# Changing a minibinder against nucleoside 2-deoxyribosyltransferase

The target is nucleoside 2-deoxyribosyltransferase from Candidatus Pacearchaeota.

Target sequence: MKQPWIFKMDEKIFIGQAVTGCDFEKIKKESLEIINLLKEKGYHPYCTLCEADSFQSKTKKEKFKHAFNLIDKNDVFLAIVRNENKSEGMLIEIGYSLAKNKRIILMINKNVKNTYLPEMFDETIQFKDSEDLIDKIKELRLKW

Starting binder: SAEREEKLERLREAVEQFREAKREGVDPDIIAAQRAFISNAIEILSDDDDEELDEIKDEFEEILNQ

Structure prediction before any mutation:
């Protein structure tokens, strides 16, 4: 337990997102809003969708090495799943996080059904649409 | 049930991806991540009387021993 006069750790949050079947520009704008909200709460969020164009052109292997390094350096893996389309990359990131005993939190659209993903996460938060996702982020408490 | 069958099909897809990755000799960290995911999914789906899951577990273990 941290000492009493430190009520909030500077937690680092890696945000993983399944973007298959999504409007990328809409998701990027939403992700920037989520990042700003988490920063206002005193967290240190990181999202690869907001990285420079040079990262987006990297090979599949290079992207995974980067993601694994980020997972290693961050305290929390926050996954956002918006639809039924699966991302093989996200499954690998989840597996890596599980192997490293990271705290993992899933935010999943309530319309995504017939999946065992929620049972793999320490906490699952359902949302019904983009506005509800943002509301849920406003209420999020990662340590408590 | 249809829900369980879909979950088992997704698990089979993950196991087949793992088989392909092992065969191609991809990065060991990726292999370890896939193994961890599949191991956890198997545990979540565990049922003493599920022959279909037992077949998936046997296939997974076969790949691990390669």
């Amino acid at each position: 337990m941290k000492q009493p006069w430190i009520f909030k750790m500077d937690e680092k949050i890696f945000i993983g997102q399944a973007v298959t079947g999504c409007d990328f520009e809409k998701i990027k704008k939403e992700s920037l809003e989520i990042i700003n909200l988490l920063k206002e709460k005193g967290y240190h969020p990181y999202c690869t969708l907001c990285e420079a164009d040079s990262f987006q052109s990297k090979t599949k292997k290079e992207k995974f090495k980067h993601a694994f390094n980020l997972i290693d350096k961050n305290d929390v893996f926050l996954a956002i799943v918006r639809n039924e389309n699966k991302s093989e990359g996200m499954l690998i990131e989840i597996g890596y996080s599980l192997a490293k005993n990271k705290r993992i939190i899933l935010m999943i659209n309530k319309n995504v059904k017939n999946t065992y993903l929620p049972e793999m996460f320490d906490e699952t938060i359902q949302f019904k649409d983009s506005e509800d996702l943002i509301d849920k982020i406003k209420e999020l408490r990662l340590k408590w | 049930s249809a829900e369980r069958e879909e979950k088992l099909e997704r698990l089979r897809e993950a196991v087949e991806q793992f088989r392909e990755a092992k065969r191609e000799g991809v990065d060991p960290d990726i292999i370890a991540a896939q193994r961890a995911f599949i191991s956890n999914a198997i545990e979540i789906l565990s049922d003493d009387d599920d022959e279909e899951l037992d077949e998936i577990k046997d296939e997974f273990e076969e790949i691990l021993n390669q």

All structures and binding outcomes here are computed estimates, and none has been measured.

## Round 1: E3Q+D27E+A33Y+I44E

If the binder takes E3Q+D27E+A33Y+I44E, its complex with the target is predicted to form far less readily. The variant cannot be placed reliably, so only the old contacts offer clues. Binder E3 meets target N114, loop residue D27 pairs with target K65, and in helix 2, A33 sits against target I92 and Y96 while I44 meets target E119 and M120. Tyrosine may crowd position 33, and an acid at 44 may repel E119, but neither is isolated. The starting design remains the template, the best so far on which each round builds.

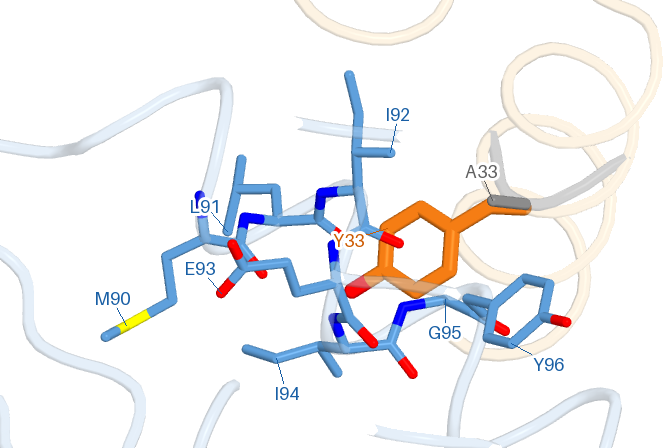
A33Y, overlaid on the earlier pose near target I92, G95 and Y96, with the old side chain gray, the new one orange and target residues blue. These views use one predicted model apiece and draw its polar contacts as dashes; only those that persist from model to model count as bonds in the text.

## Round 2: E3V

E3V is worth a look, because it improves predicted binding. Near the start of helix 1, the glutamate rests against target N114, whereas valine only grazes target K113 and N114. Binder R10 also picks up contact with N114, which may help, though these shifts hardly explain the gain. E3V joins the template.

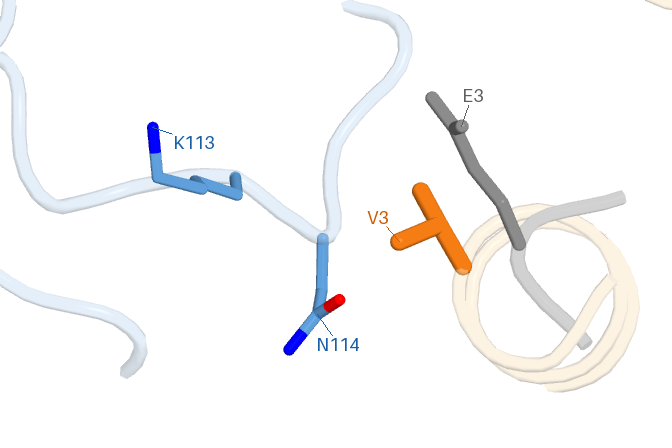
E3V beside target K113 and N114.

## Round 3: R10Y+L45M

As far as predicted binding goes, R10Y+L45M is detrimental. Binder R10, in helix 1, makes a salt bridge with target E84 and hydrogen bonds to the backbone of E84 and N114. Tyrosine trades these for contact with target K86, L91 and Y116. Position 45 touches target Y116 as either leucine or methionine, so the lost polar bonds are the likelier cause. The template stays.

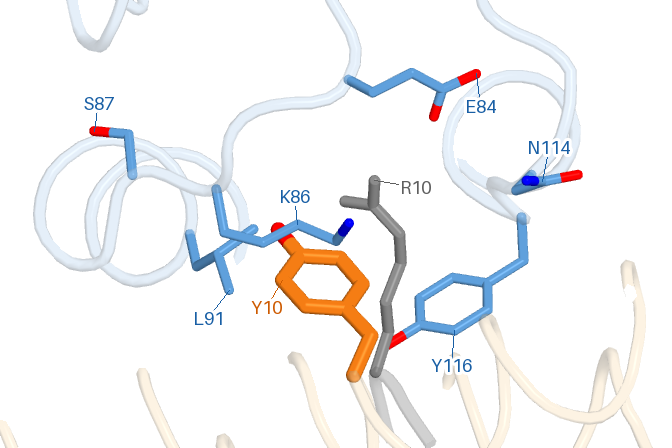
R10Y among target E84, K86, L91, N114 and Y116.

## Round 4: K7Q+A14Y+N40K+A41M

With K7Q+A14Y+N40K+A41M, the complex is expected to form more readily. In helix 1, Q7 keeps the lysine's contact with target Y116 and hydrogen bonds to target T115. Y14 reaches target L91 and hydrogen bonds to Y116, where alanine had no lasting contact. In helix 2, K40 and M41 retain their respective contacts with target L98 and Y116, and both extend to target M120.

Longer side chains plausibly cover this hydrophobic patch better, outweighing binder R10's lost bonds to target E84. No change can claim the credit alone, and all four enter the template.

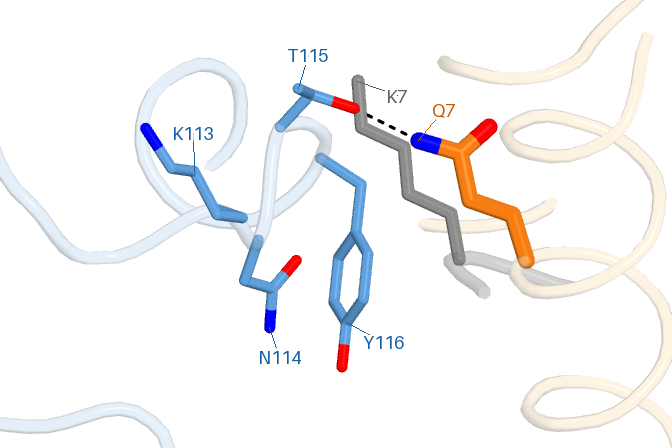
K7Q beside target T115 and Y116.

## Round 5: R10G+Y14F+D29E+K40E

R10G+Y14F+D29E+K40E sharply impairs modelled binding and leaves the binder's position uncertain. Phenylalanine lacks the hydroxyl that bonds Y14 to target Y116, and glycine at 10 tends to loosen a helix. E40 would bring an acid near target L98 and M120, while E29 lengthens the one beside target F68 and Y96. Any of these could contribute, and none is kept.

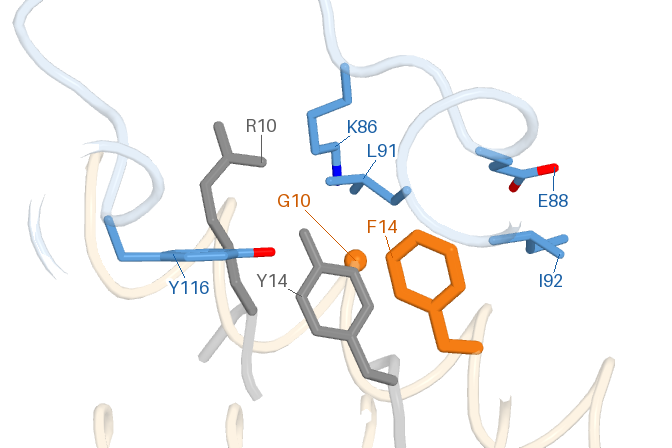
Y14F and R10G near target K86, L91 and Y116.

## Round 6: Y14A+K40A

For predicted binding, Y14A+K40A is very detrimental, with no dependable docking arrangement. Alanine is too short to replace Y14 against target L91 and Y116, or K40 across target L98 and M120. At least one of these long side chains seems to matter, and the template retains both.

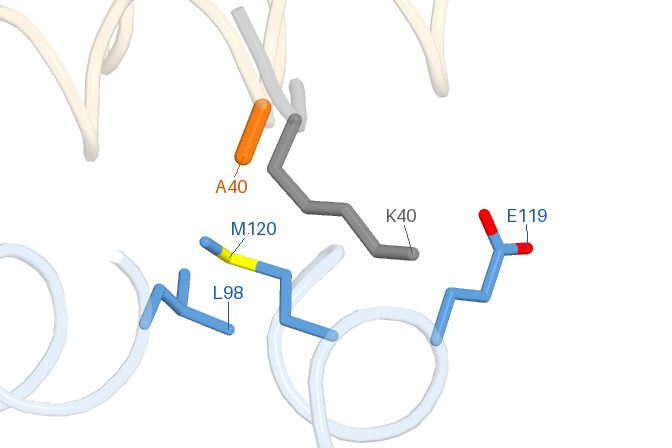
K40A near target L98 and M120.

## Round 7: V3E

If the binder undergoes V3E, the complex should form about as readily, by prediction. Either residue only brushes target T115. Since valine helped earlier, its benefit apparently depends on the rest of the interface. The template keeps V3.

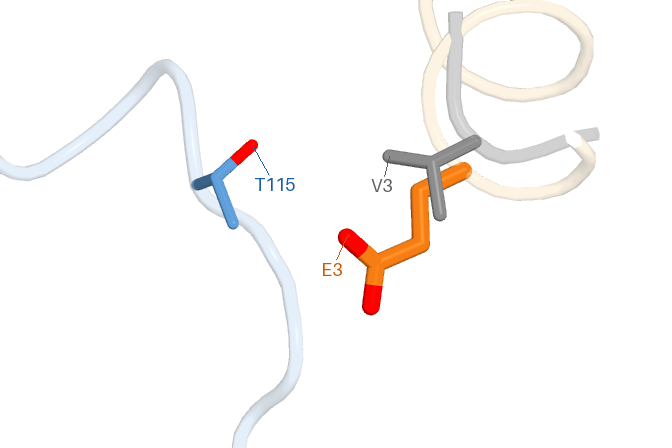
V3E beside target T115.

## Round 8: V3E+R10K+E13D+K40I

V3E+R10K+E13D+K40I greatly impairs predicted binding, and no trustworthy complex emerges. V3E was neutral alone, and R10 only skims target K86 and Y116. Shortening E13 could break its salt bridge to target K86, while branched isoleucine may not span target L98 and M120 as K40 does. The causes can't be separated, and the template stands.

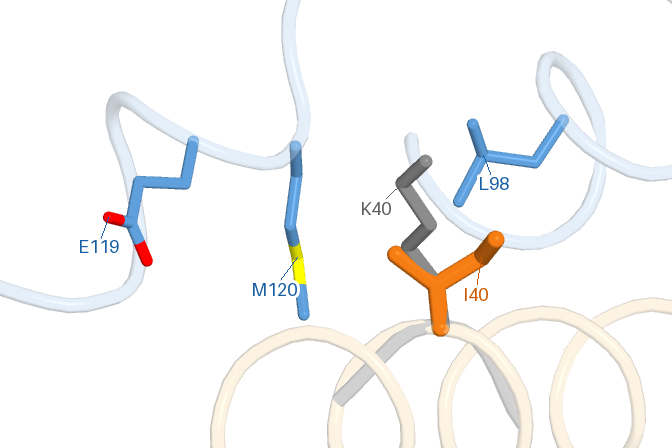
K40I, overlaid on the earlier pose near target L98 and M120.

## Round 9: A33P

As far as computed binding goes, A33P is highly detrimental. Binder A33 nestles against target I92, G95 and Y96, whereas the proline variant finds no convincing placement. Proline lacks the backbone NH a helix needs, and its ring probably fits this close approach badly. Alanine stays.

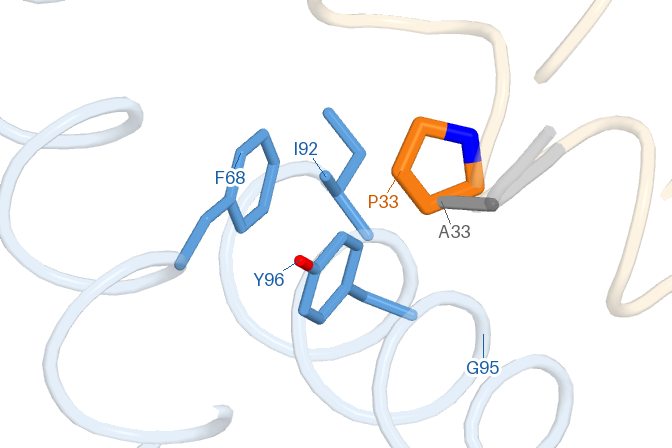
A33P facing target I92, G95 and Y96.

## Round 10: A33V+F37M

With A33V+F37M, the complex is predicted to form much less readily, and its geometry is unresolved. Binder F37 lies at the heart of the interface, among target L91, I94, G95, Y116 and M120. Flexible methionine may fill that site less well than a flat ring, and valine may crowd target G95. Neither is carried forward.

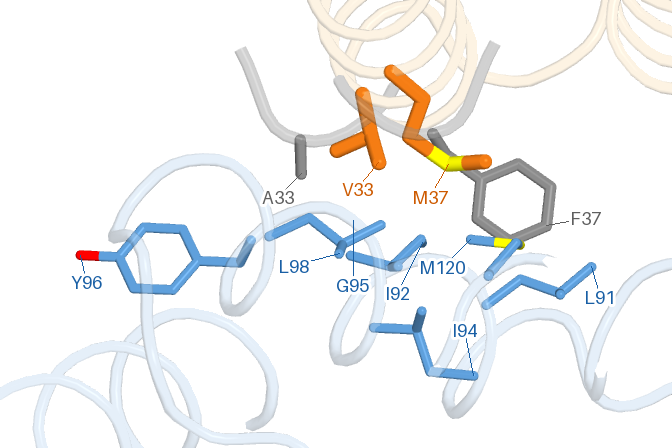
F37M and A33V near target L91, I92, I94, G95 and M120.

## Round 11: Q34D

Q34D deserves a look, because it severely impairs predicted binding. Binder Q34, in helix 2, leans on target I92, which the shorter aspartate scarcely reaches. Binder Q7 also loses its contact with target Y116. Lost reach and a negative charge near target E88 are plausible reasons for the drop. The template is unchanged.

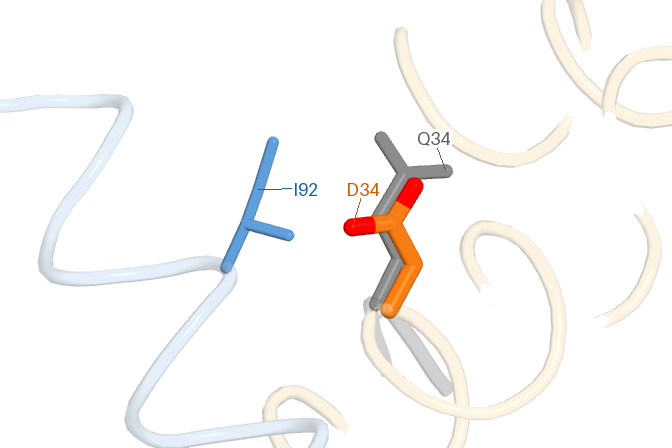
Q34D beside target I92.

## Round 12: D29V+F37L

For modelled binding, D29V+F37L is strongly detrimental, with no reliable fit to the target. Valine replaces the aspartate next to target F68 and Y96, and leucine offers less surface than F37 to the patch around target L91, I94 and M120. Both F37 replacements suggest that the ring matters, though each comes with another change. The template keeps D29 and F37.

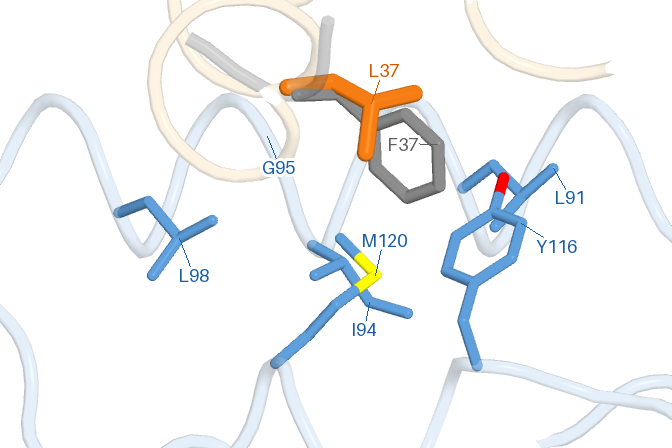
F37L among target L91, I94, Y116 and M120.

## Round 13: Q17E+Q34R

If the binder takes Q17E+Q34R, the complex is expected to form more readily. Q17 in helix 1 hardly touches target E88, whereas E17 forms a salt bridge with target K86. R34 preserves the contact with target I92, and also lies along target E88 and pairs with its charge. Binder R10 and Y14 gain contact with K86 too. Matching both target charges likely explains the gain, and the pair enters the template.

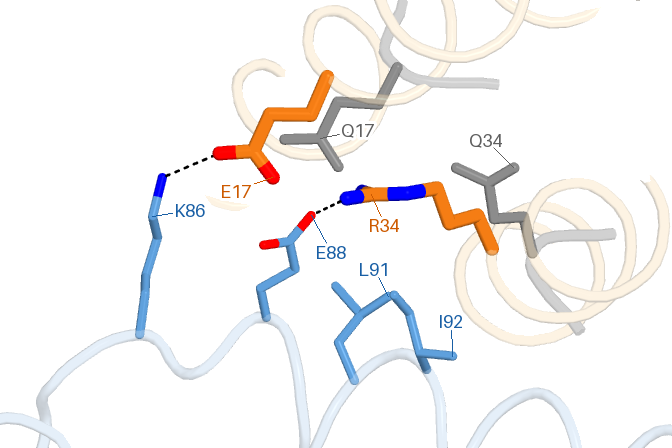
Q34R and Q17E near target K86, E88 and I92.

## Round 14: R34K

R34K impairs predicted binding. Lysine keeps the salt bridge to target E88 and the contact with target I92, but no longer lies snugly along E88. Elsewhere, binder Q7 and Y14 lose their hydrogen bonds and F37 leaves target Y116, while V3 and E6 gain contact with target N114. Arginine's longer, flat-ended side chain may hold the binder in a better position, so charge alone seems insufficient. R34 stays.

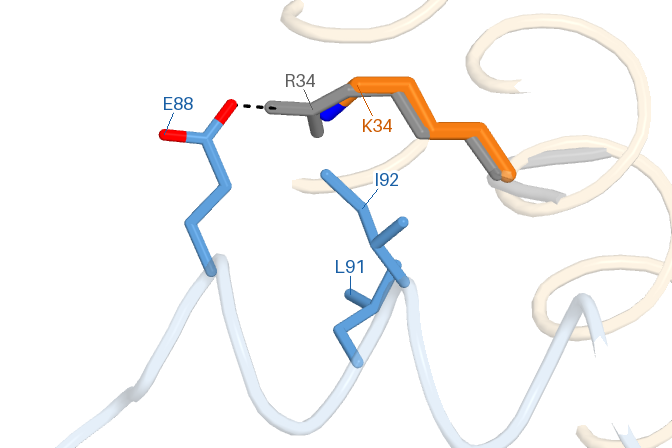
R34K beside target E88 and I92.

## Round 15: E13D+R34M

As far as predicted binding goes, E13D+R34M is detrimental. The shorter D13 loses the salt bridge to target K86, and binder R10 also loses contact with that lysine. Uncharged M34 gives up target E88 and only grazes target I92. Either lost charge pair could account for the result, and the template holds.

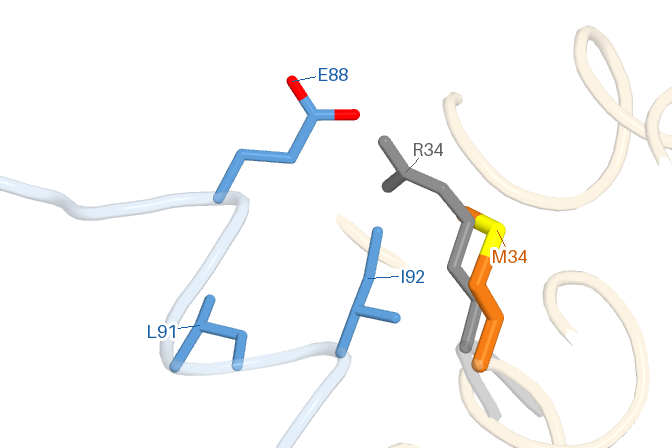
R34M near target E88 and I92.

## Round 16: Y14W+E17K+D29Y+M41V

With Y14W+E17K+D29Y+M41V, the modelled complex forms far less readily. W14 still meets target L91 and Y116 but loses the hydrogen bond and the contact with target K86. K17 puts a like charge in place of K86's partner and only skims target E88. Y29 adds target Y96 to its contact with F68, and V41 still touches target Y116 and M120. Binder Q7 also loses its bond to target T115. The polar losses along helix 1 are the likeliest explanation, and nothing is kept.

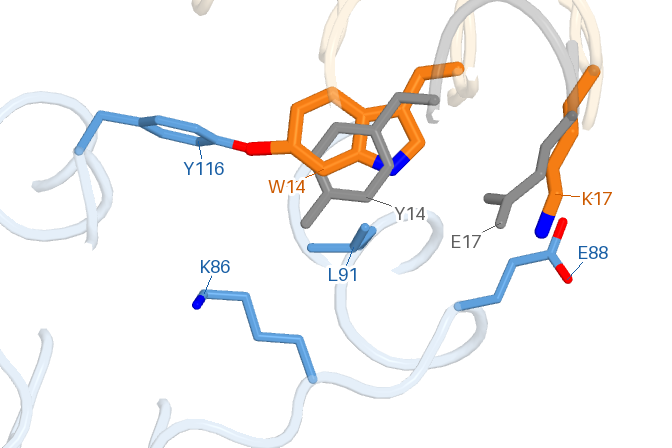
Y14W and E17K near target K86, E88, L91 and Y116.

## Round 17: A33I

A33I merits a look, because it drastically impairs computed binding, leaving no credible docked structure. Alanine fits against target I92, G95 and Y96, where the glycine lets the helices approach closely. Isoleucine probably wedges them apart. Limited room would also fit the tyrosine, proline and valine results, and A33 stays.

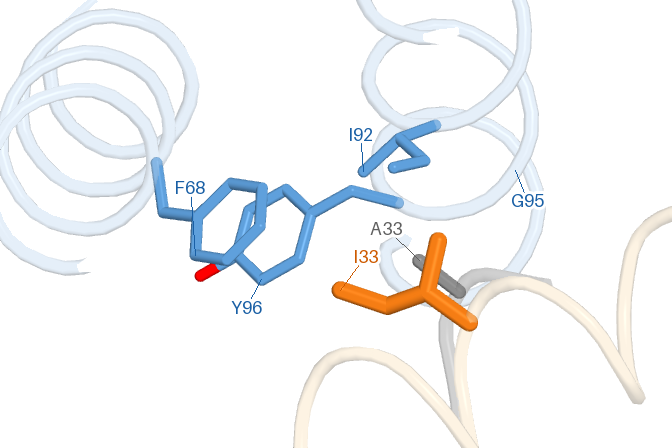
A33I facing target I92, G95 and Y96.

## Round 18: D29F+R34I+K40F+I44P

For predicted binding, D29F+R34I+K40F+I44P is very detrimental, and the binder's placement is uncertain. I34 cannot pair with target E88. Proline likely distorts helix 2 where I44 covers target Y116, E119 and M120. The new rings at 29 and 40, by target F68 and L98 respectively, can't be judged separately. The template stays.

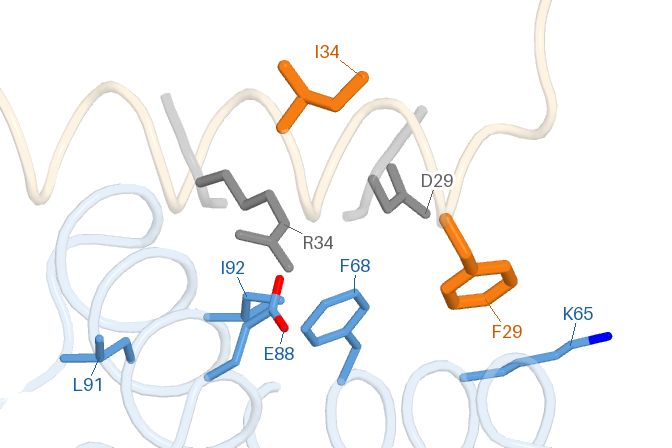
D29F and R34I near target F68, E88 and I92.

## Round 19: D27A+I30M+R34S+K40V

If the binder undergoes D27A+I30M+R34S+K40V, the complex is predicted to form much less readily, with no settled arrangement. A27 and S34 remove the charges that pair with target K65 and E88. M30 reshapes the side chain against target F64, F68 and I92, and V40 shortens the reach toward target L98 and M120. The losses may add up, and none of these changes is kept.

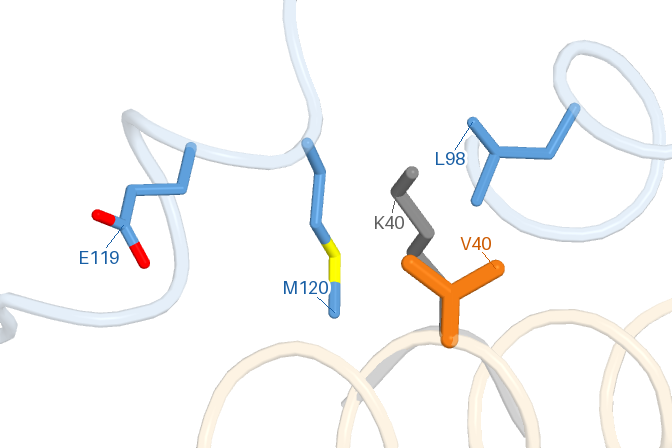
K40V, overlaid on the earlier pose near target L98 and M120.

## What this target wants from a binder

The best design comes from round 13 and carries E3V+K7Q+A14Y+Q17E+Q34R+N40K+A41M. It is predicted to bind far better than the start, with a confidently modelled interface.

Final binder: SAVREEQLERLREYVEEFREAKREGVDPDIIAARRAFISKMIEILSDDDDEELDEIKDEFEEILNQ

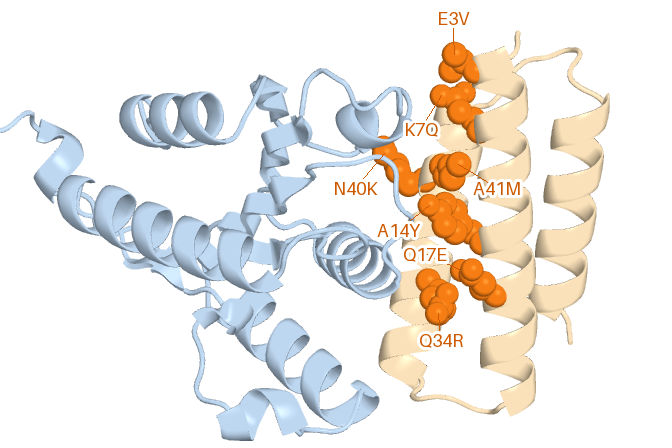
The final complex, with the target pale blue, the binder pale orange and side chains that differ from the start as orange spheres.

The predictions favor a closely fitted hydrophobic face on binder helix 2. That means I30 against target F64, F68 and I92, a small alanine at 33 opposite target G95, and F37 among target L91, I94, Y116, L117 and M120. Long side chains at 40 and 41, together with I44, cover the area around target M120.

Around that core, they favor polar partners with enough reach. Binder R34 pairs with target E88, E13 and E17 with target K86, and D27 with target K65, while Q7 and Y14 hydrogen bond to target T115 and Y116. Position 3 matters little once these neighbors along helix 1 are reshaped.

The clearest things to avoid are bulk or proline at binder position 33, and aspartate or even lysine in place of arginine at 34. The predictions also lean against replacing Y14, F37 or K40, or shortening E13, though that evidence comes only from combined changes.